The target is a bacterial peptidyl-prolyl cis-trans isomerase, an enzyme that speeds rotation about the peptide bond preceding proline. The binder is a nanobody.

Target sequence: MAEITTESGLIYEDVTPGTGDEAKAGQRVSVHYTGWLTDGTKFDSSKDRNDPFAFPLGAGHVIKGWDEGVQGMKTGGVRKLTIPPHLGYGARGAGGVIPPNATLVFEVELLQVS

Starting nanobody: QLQLVESGGGLVQPGGSLRLSCEASGSISSNILMAWYRQAPGKQRELVAWINSGGRTNYADSVKGRFTISRDNAKNTVYLQMNSLRPEDTAIYYCAAIQIINVRDREHWGKGTPVTVSS

The predicted pose of the binder on its target:
């Protein structure tokens, strides 16, 4: 699968294309994810606790890179997101856990659209 | 709503040990990262250690090998075991809960517990 860079600067690659329902803004989605910093530090994974994460897509409840990057996934798919700082935590970061100007890498598996 | 209450601070001699506790009450999202910060007088607040919900930890270089962060999910409590304490560790220690993905209520902070390392 080829990497795509969007106009916003988001980079995504479908690692596994999904075959089910397509995720669109306005829908509620459920995902598994793993997140890294570019130095390889894994800061979170919903799989480690077997606890899928659900949110309203396109509603500004999650970082911008997720609201953009999850749209267009199909159920059963796995998408890698490389999120530049302006679509994540910007220059501020998150309490030193996410450094200033950090690029974030996620793998997101779409489990359900409703 | 999430509330964080620290305890276990106090006065200790150099080379001594303290164990800080941070008890969380209220709803905790499963994607919350728990962390300890400290702020010495006249200094900026600095990250000391964090632990994610899966148990992965990270430490500031200044405390590696001396401090250990751990969590007891059954008690909704995070600990900071501080060994081989130095006067430079003197600070108010704050517990925090940090949401990495959710853009609302990203950070919750305790009121802090003071630690003084002095002979």
């Amino acid at each position: 699968m080829a990497e795509i860079t969007t106009e916003s600067g988001l980079i995504y690659e479908d690692v596994t294309p999904g075959t089910g329902d397509e995720a669109k803004a306005g829908q509620r989605v459920s995902v598994h994810y793993t997140g890294w910093l570019t130095d390889g530090t894994k800061f979170d994974s919903s799989k480690d606790r077997n606890d899928p994460f659900a949110f309203p897509l396109g509603a500004g409840h999650v970082i911008k890179g997720w609201d953009e990057g999850v749209q267009g996934m199909k159920t059963g798919g796995v998408r890698k997101l490389t999120i530049p700082p302006h679509l994540g935590y910007g220059a501020r970061g998150a309490g030193g856990v996410i450094p200033p100007n950090a690029t974030l890498v996620f793998e997101v598996e779409l489990l359900q659209v409703s | 709503q999430l509330q964080l209450v620290e305890s276990g601070g106090g006065l200790v001699q150099p080379g001594g040990s303290l164990r800080l506790s941070c008890e969380a009450s209220g709803s905790i999202s499963s994607n919350i990262l728990m962390a300890w910060y400290r702020q010495a007088p006249g200094k900026q607040r600095e990250l000391v250690a964090w632990i994610n919900s899966g148990g992965r930890t990270n430490y500031a270089d200044s405390v590696k090998g001396r401090f250990t962060i751990s969590r007891d999910n059954a008690k909704n409590t995070v600990y900071l075991q501080m060994n081989s304490l130095r006067p430079e560790d003197t600070a108010i220690y704050y517990c925090a809960a940090i949401q990495i993905i959710n853009v609302r209520d990203r950070e919750h902070w305790g009121k802090g517990t003071p630690v003084t390392v002095s002979s």

The target's site combines a hydrophobic pocket (Tyr33, Phe53, Val62, Ile63, Trp66, Phe106), a neighbouring patch (Phe43, Tyr89, Val97, Ile98) and a charged edge (Lys42, Asp44, Asp48, Arg49). Numbering runs sequentially along each chain, following no antibody scheme. All structures and outcomes here come from computation, not experiment.

## Variant 1

On a budget that covers only improvements, do N31V, S53E and Q99M qualify? They don't; predicted binding falls sharply. The binder starts with Ser53 hydrogen-bonded to target Arg49, the Gln99 backbone bonded to target Tyr89, and Asn31 only grazing the site. The variant cannot be placed reliably, so the cause stays open.

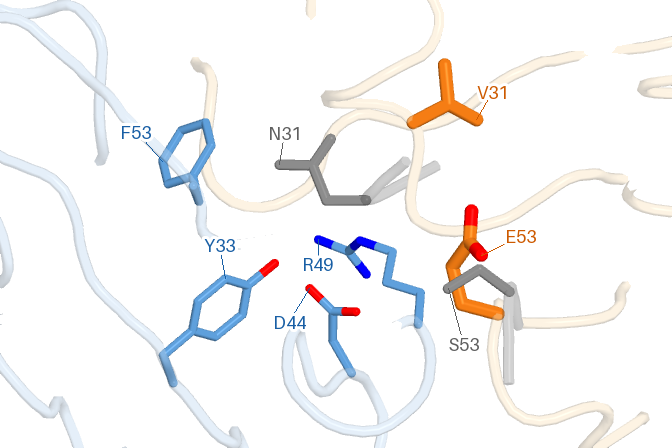
S53E and N31V, with old side chains gray, new ones orange, and target Tyr33, Asp44, Arg49 and Phe53 blue. Throughout, dashed lines are the polar contacts of just the one model drawn; the description keeps to bonds found in a majority of the models.

## Variant 2

Do W50I and R106D make the binder less effective? Yes, far less, by prediction, and no dependable pose emerges. Binder Trp50 lies against target Thr41, Phe43 and Val97, and binder Arg106 against target Tyr89. Smaller replacements may leave those surfaces uncovered.

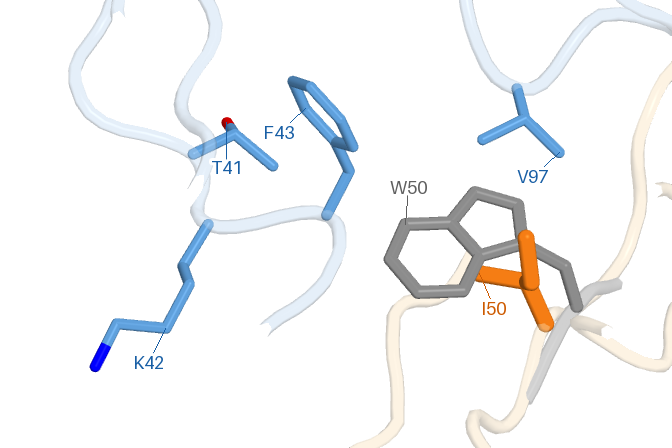
W50I beside target Thr41, Phe43 and Val97.

## Variant 3

Is the variant with L33I, I101L and N102L predicted to bind more strongly? Yes, and it becomes the running best. Binder Leu101 loses target Val62 but keeps the pocket's aromatic rings and a backbone hydrogen bond to target Ile63. Binder Leu102 gains target Phe53, while Ile33 loosens against target Val97. Added hydrophobic contact may help, though no edit is isolated.

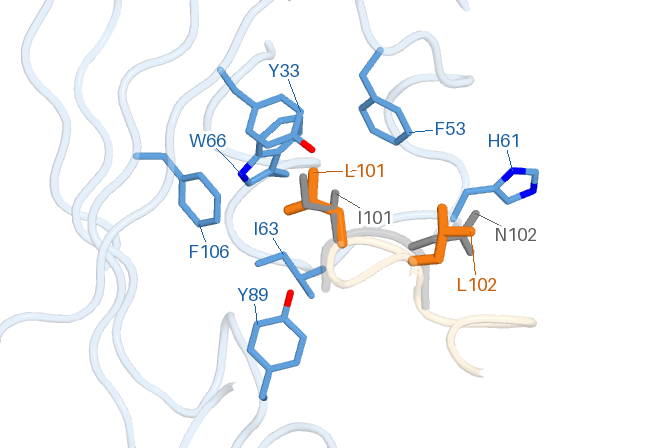
I101L and N102L among target Tyr33, Phe53, Ile63 and Trp66.

## Variant 4

Would N52M, R56Y and L101I count as affinity maturation? No, they erode modelled affinity. Binder Met52 trades a hydrogen bond to the target's Lys42 backbone for packing, and Tyr56 gives up a salt bridge with target Asp48. Binder Ile101 regains target Val62, so extra contact alone does not ensure improvement.

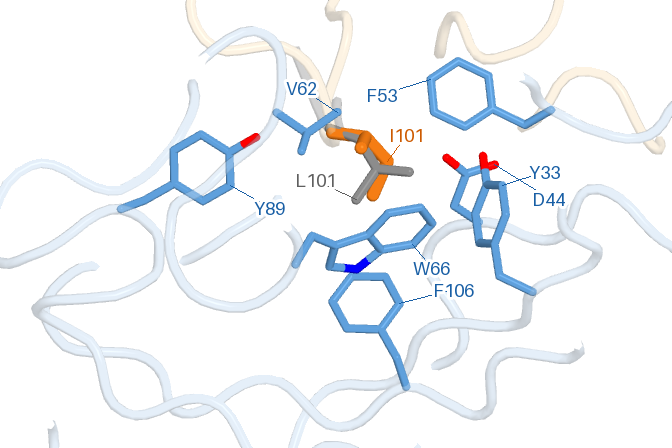
L101I among target Tyr33, Phe53, Val62 and Trp66.

## Variant 5

Which way does affinity move with G54Y, R56Y and R106S? Steeply downward, in the prediction. Binder Tyr54 gains target Lys42 and Asp48, but Tyr56 loses the salt bridge and Ser106 lets go of target Tyr89. The new contacts apparently cannot repay these losses, or perhaps the loss of glycine's flexibility.

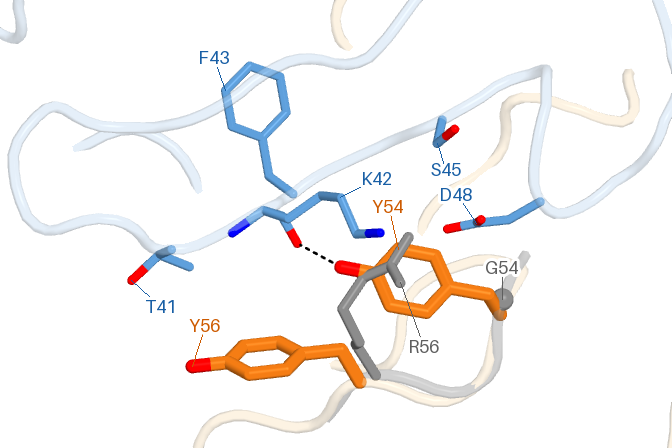
G54Y and R56Y near target Thr41, Lys42 and Asp48.

## Variant 6

What is the news for binding with S29K, S30I and R56G? Good: predicted binding rises, and all three edits carry forward. None of the new residues holds a lasting contact, but binder Asn31 and Ile32 now meet target Arg49, and Ile33 meets target Asp44. The loop may settle better, and removing binder Arg56 may ease repulsion from target Lys42, despite costing a salt bridge.

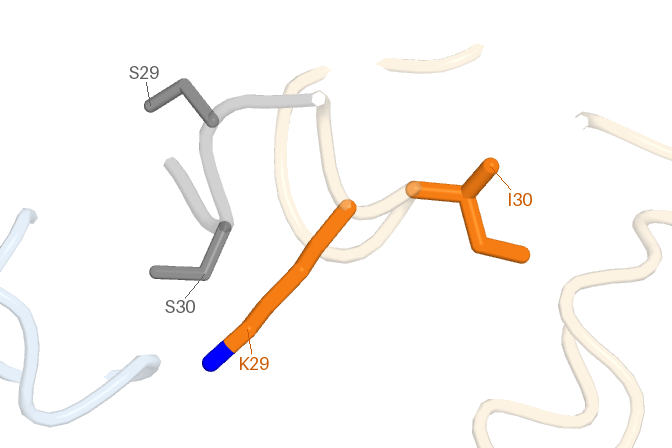
S30I and S29K, with the old binder laid onto the new pose.

## Variant 7

If only gains earn a place, do G54N, I100K and V103F qualify? They don't; computed binding drops steeply, leaving no trustworthy pose. In the running best, Ile100 nestles against target Phe43, Asp44, Val97 and Ile98. Burying lysine in this mostly nonpolar patch is probably costly, though the other edits may contribute.

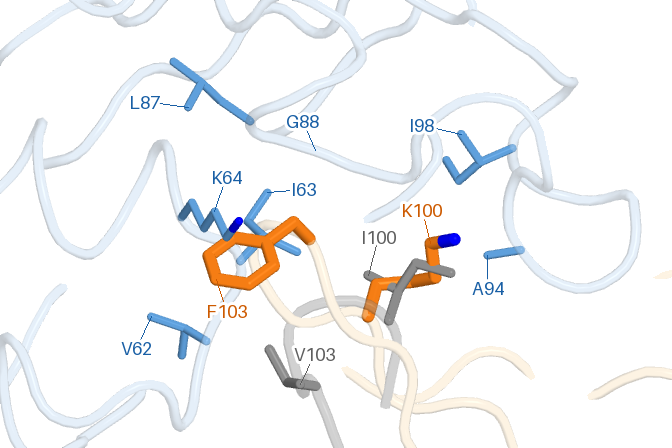
V103F and I100K laid onto the earlier pose, near target Val62, Ile63 and Ile98.

## Variant 8

Do I32D and E107T render the binder less effective? No, it is predicted to be more effective, and this becomes the running best. Binder Asp32 turns simple packing against target Arg49 into a salt bridge, while position 107 loses only a faint touch on target Gly95. Charge pairing is the likelier explanation, though the edits arrive together.

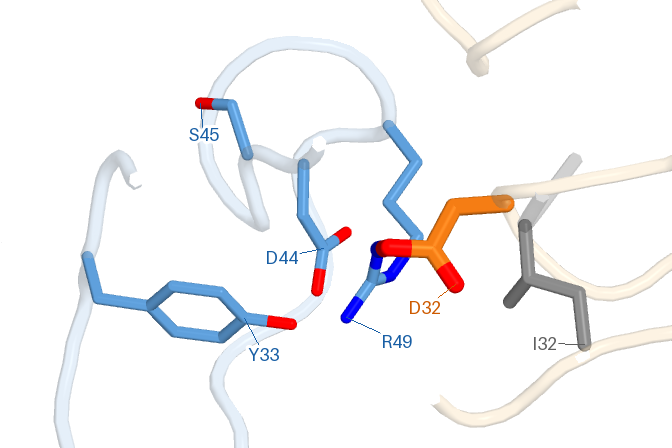
I32D beside target Asp44, Ser45 and Arg49.

## Variant 9

Are I100Y, V103M and R106F predicted to strengthen binding? No, it appears much weaker, and the pose shifts. Binder Tyr100 leaves the patch that isoleucine fills, Phe106 has no stable partner, and the backbone bonds to target His61 and Ile63 disappear. The new side chains may not fit the original arrangement.

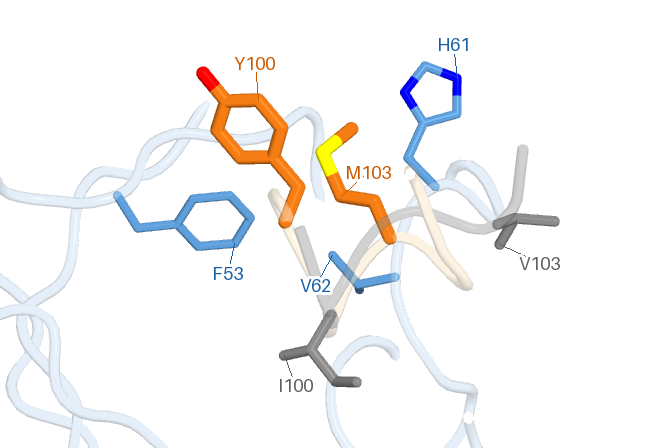
I100Y and V103M near target Phe53, His61 and Val62, with the old binder laid onto the new pose.

## Variant 10

Would I33V, S53T and I100L mature affinity? No, expected affinity declines. Binder Val33 loses target Phe43 and Val97, and Leu100 loses target Asp44 and Ile98. Binder Thr53 reaches target Arg49, whose salt bridge with binder Asp32 disappears. Even conservative edits seem able to spoil a close fit.

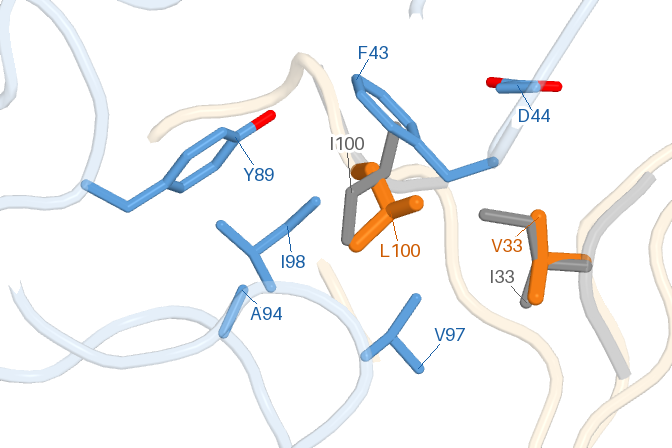
I100L and I33V against target Phe43, Asp44, Val97 and Ile98.

## Variant 11

Where do S53I, L102G and V103I take affinity? Far downward, as modelled. Binder Ile53 lacks the hydroxyl that bonds to the target's Ser45 backbone. Binder Ile103 keeps its bond to target His61, but Leu101 loses its own to target Ile63, perhaps because the adjacent glycine loosens the loop.

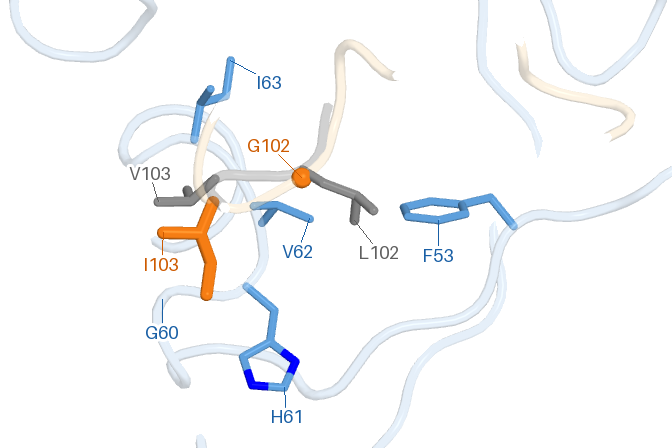
V103I and L102G along target Gly60, His61, Val62 and Ile63.

## Variant 12

What news do D32T, L102E and V103A bring? Bad: predicted binding suffers greatly. Binder Thr32 forfeits the salt bridge to target Arg49, and Glu102 brings a seemingly unpaired charge to the pocket's rim. Both are plausible costs, whereas binder Ala103 retains valine's partners.

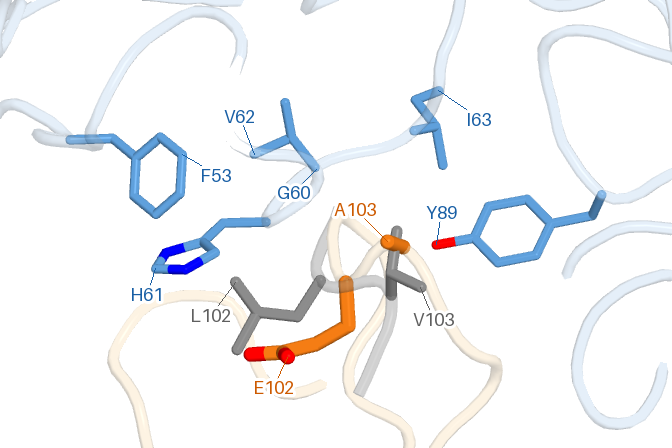
V103A and L102E near target Phe53, His61, Val62 and Tyr89.

## Variant 13

With room only for improvements, do D32T and R106P make the cut? They don't; computed binding goes down. The salt bridge to target Arg49 vanishes again, and binder Pro106 abandons target Tyr89 and Ala94. Either loss could account for the decline.

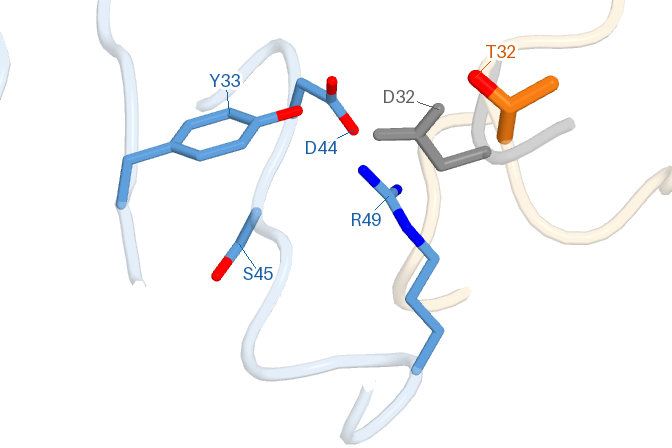
D32T beside target Asp44, Ser45 and Arg49.

## Variant 14

Do I98L, I100W and L102K leave the binder less effective? Yes, the predicted loss is large. Binder Leu98 gains target Val97 and Lys102 stays peripheral, but Trp100 loses target Ile98. Binder Leu101 also loses its bond to target Ile63, suggesting that the bulky ring may displace its neighbour.

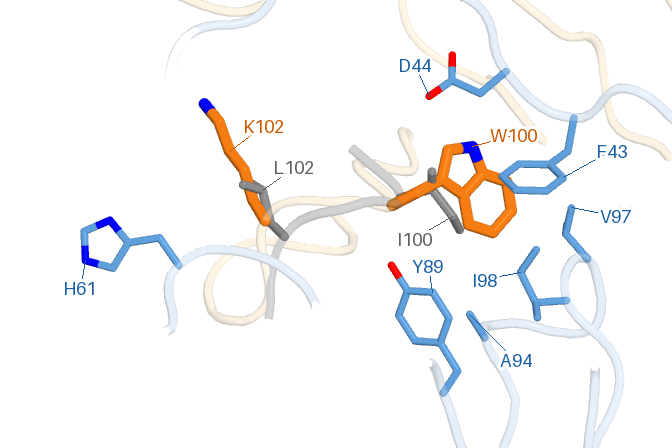
I100W and L102K near target Phe43, His61, Tyr89 and Val97.

## Variant 15

Is stronger binding predicted with G54R, I100Q and L101D? No, it appears far weaker, with no credible placement. Binder Ile100 and Leu101 occupy the patch and pocket in the running best. Polar replacements would probably shed water there with little compensation.

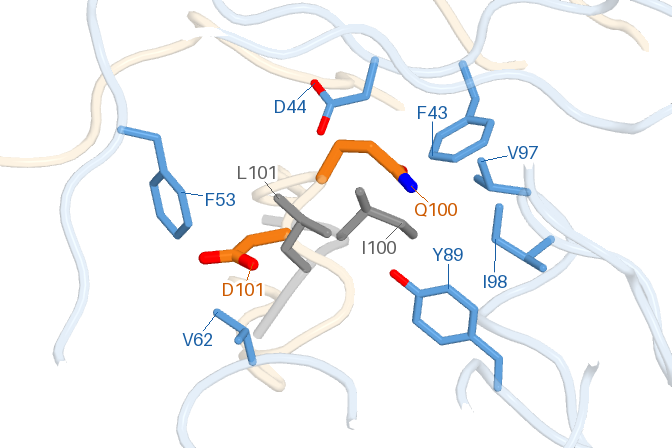
L101D and I100Q laid onto the earlier pose, near target Phe43, Phe53 and Val97.

## Variant 16

Would G54P and L101M be affinity-maturing? No, they erode modelled affinity severely. Binder Met101 keeps the aromatic contacts and backbone bond but stops packing against target Ile63. Binder Pro54 meets target Lys42 and Asp48, while Trp50 loses target Phe43. Proline may distort its loop, but these modest contact changes hardly explain so large a fall.

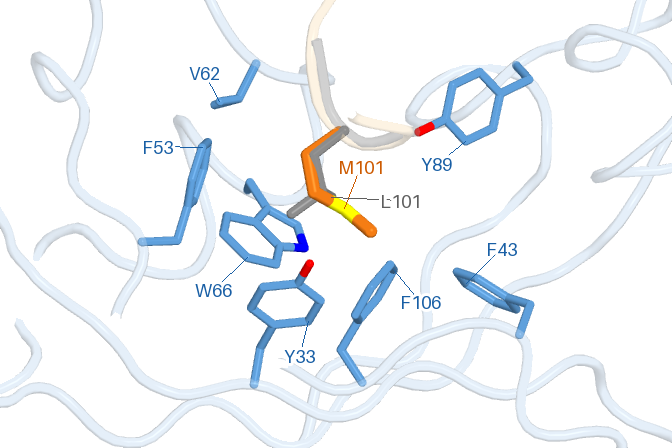
L101M among target Tyr33, Phe53, Trp66 and Phe106.

## What the target wants

The overall best is variant 8, predicted to bind far better than the start. It carries S29K, S30I, I32D, L33I, R56G, I101L, N102L and E107T.

Final nanobody: QLQLVESGGGLVQPGGSLRLSCEASGSIKINDIMAWYRQAPGKQRELVAWINSGGGTNYADSVKGRFTISRDNAKNTVYLQMNSLRPEDTAIYYCAAIQILLVRDRTHWGKGTPVTVSS

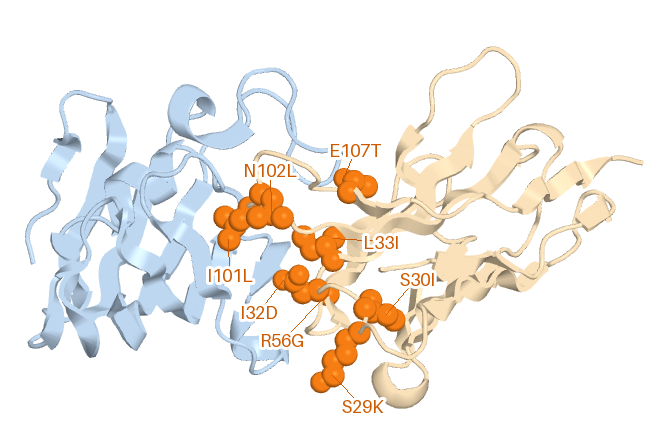
The final complex, with the target pale blue, the binder pale orange and changed side chains as orange spheres.

The predictions favor a binder whose CDR3 loop presents medium-sized aliphatic side chains: Ile100 on the target's Phe43 and Val97 patch, Leu101 in the aromatic pocket, and Val103 at the rim. Their backbones bond to target Tyr89, Ile63 and His61, respectively. Binder Ile33 and Trp50 add hydrophobic cover, Tyr37 and Leu47 meet target Gly95 and Gly96, and the long Arg106 rests on target Tyr89. At the charged edge, the favored binder offers an acidic Asp32 to target Arg49, with small, polar Asn52 and Ser53 bonding to the target's backbone.

Because edits come in groups, the warnings are inferences. The predictions favor keeping polar residues out of binder positions 100 and 101, aromatic rings out of 100, and charge or glycine out of 102, while leaving Gly54 and Arg106 in place.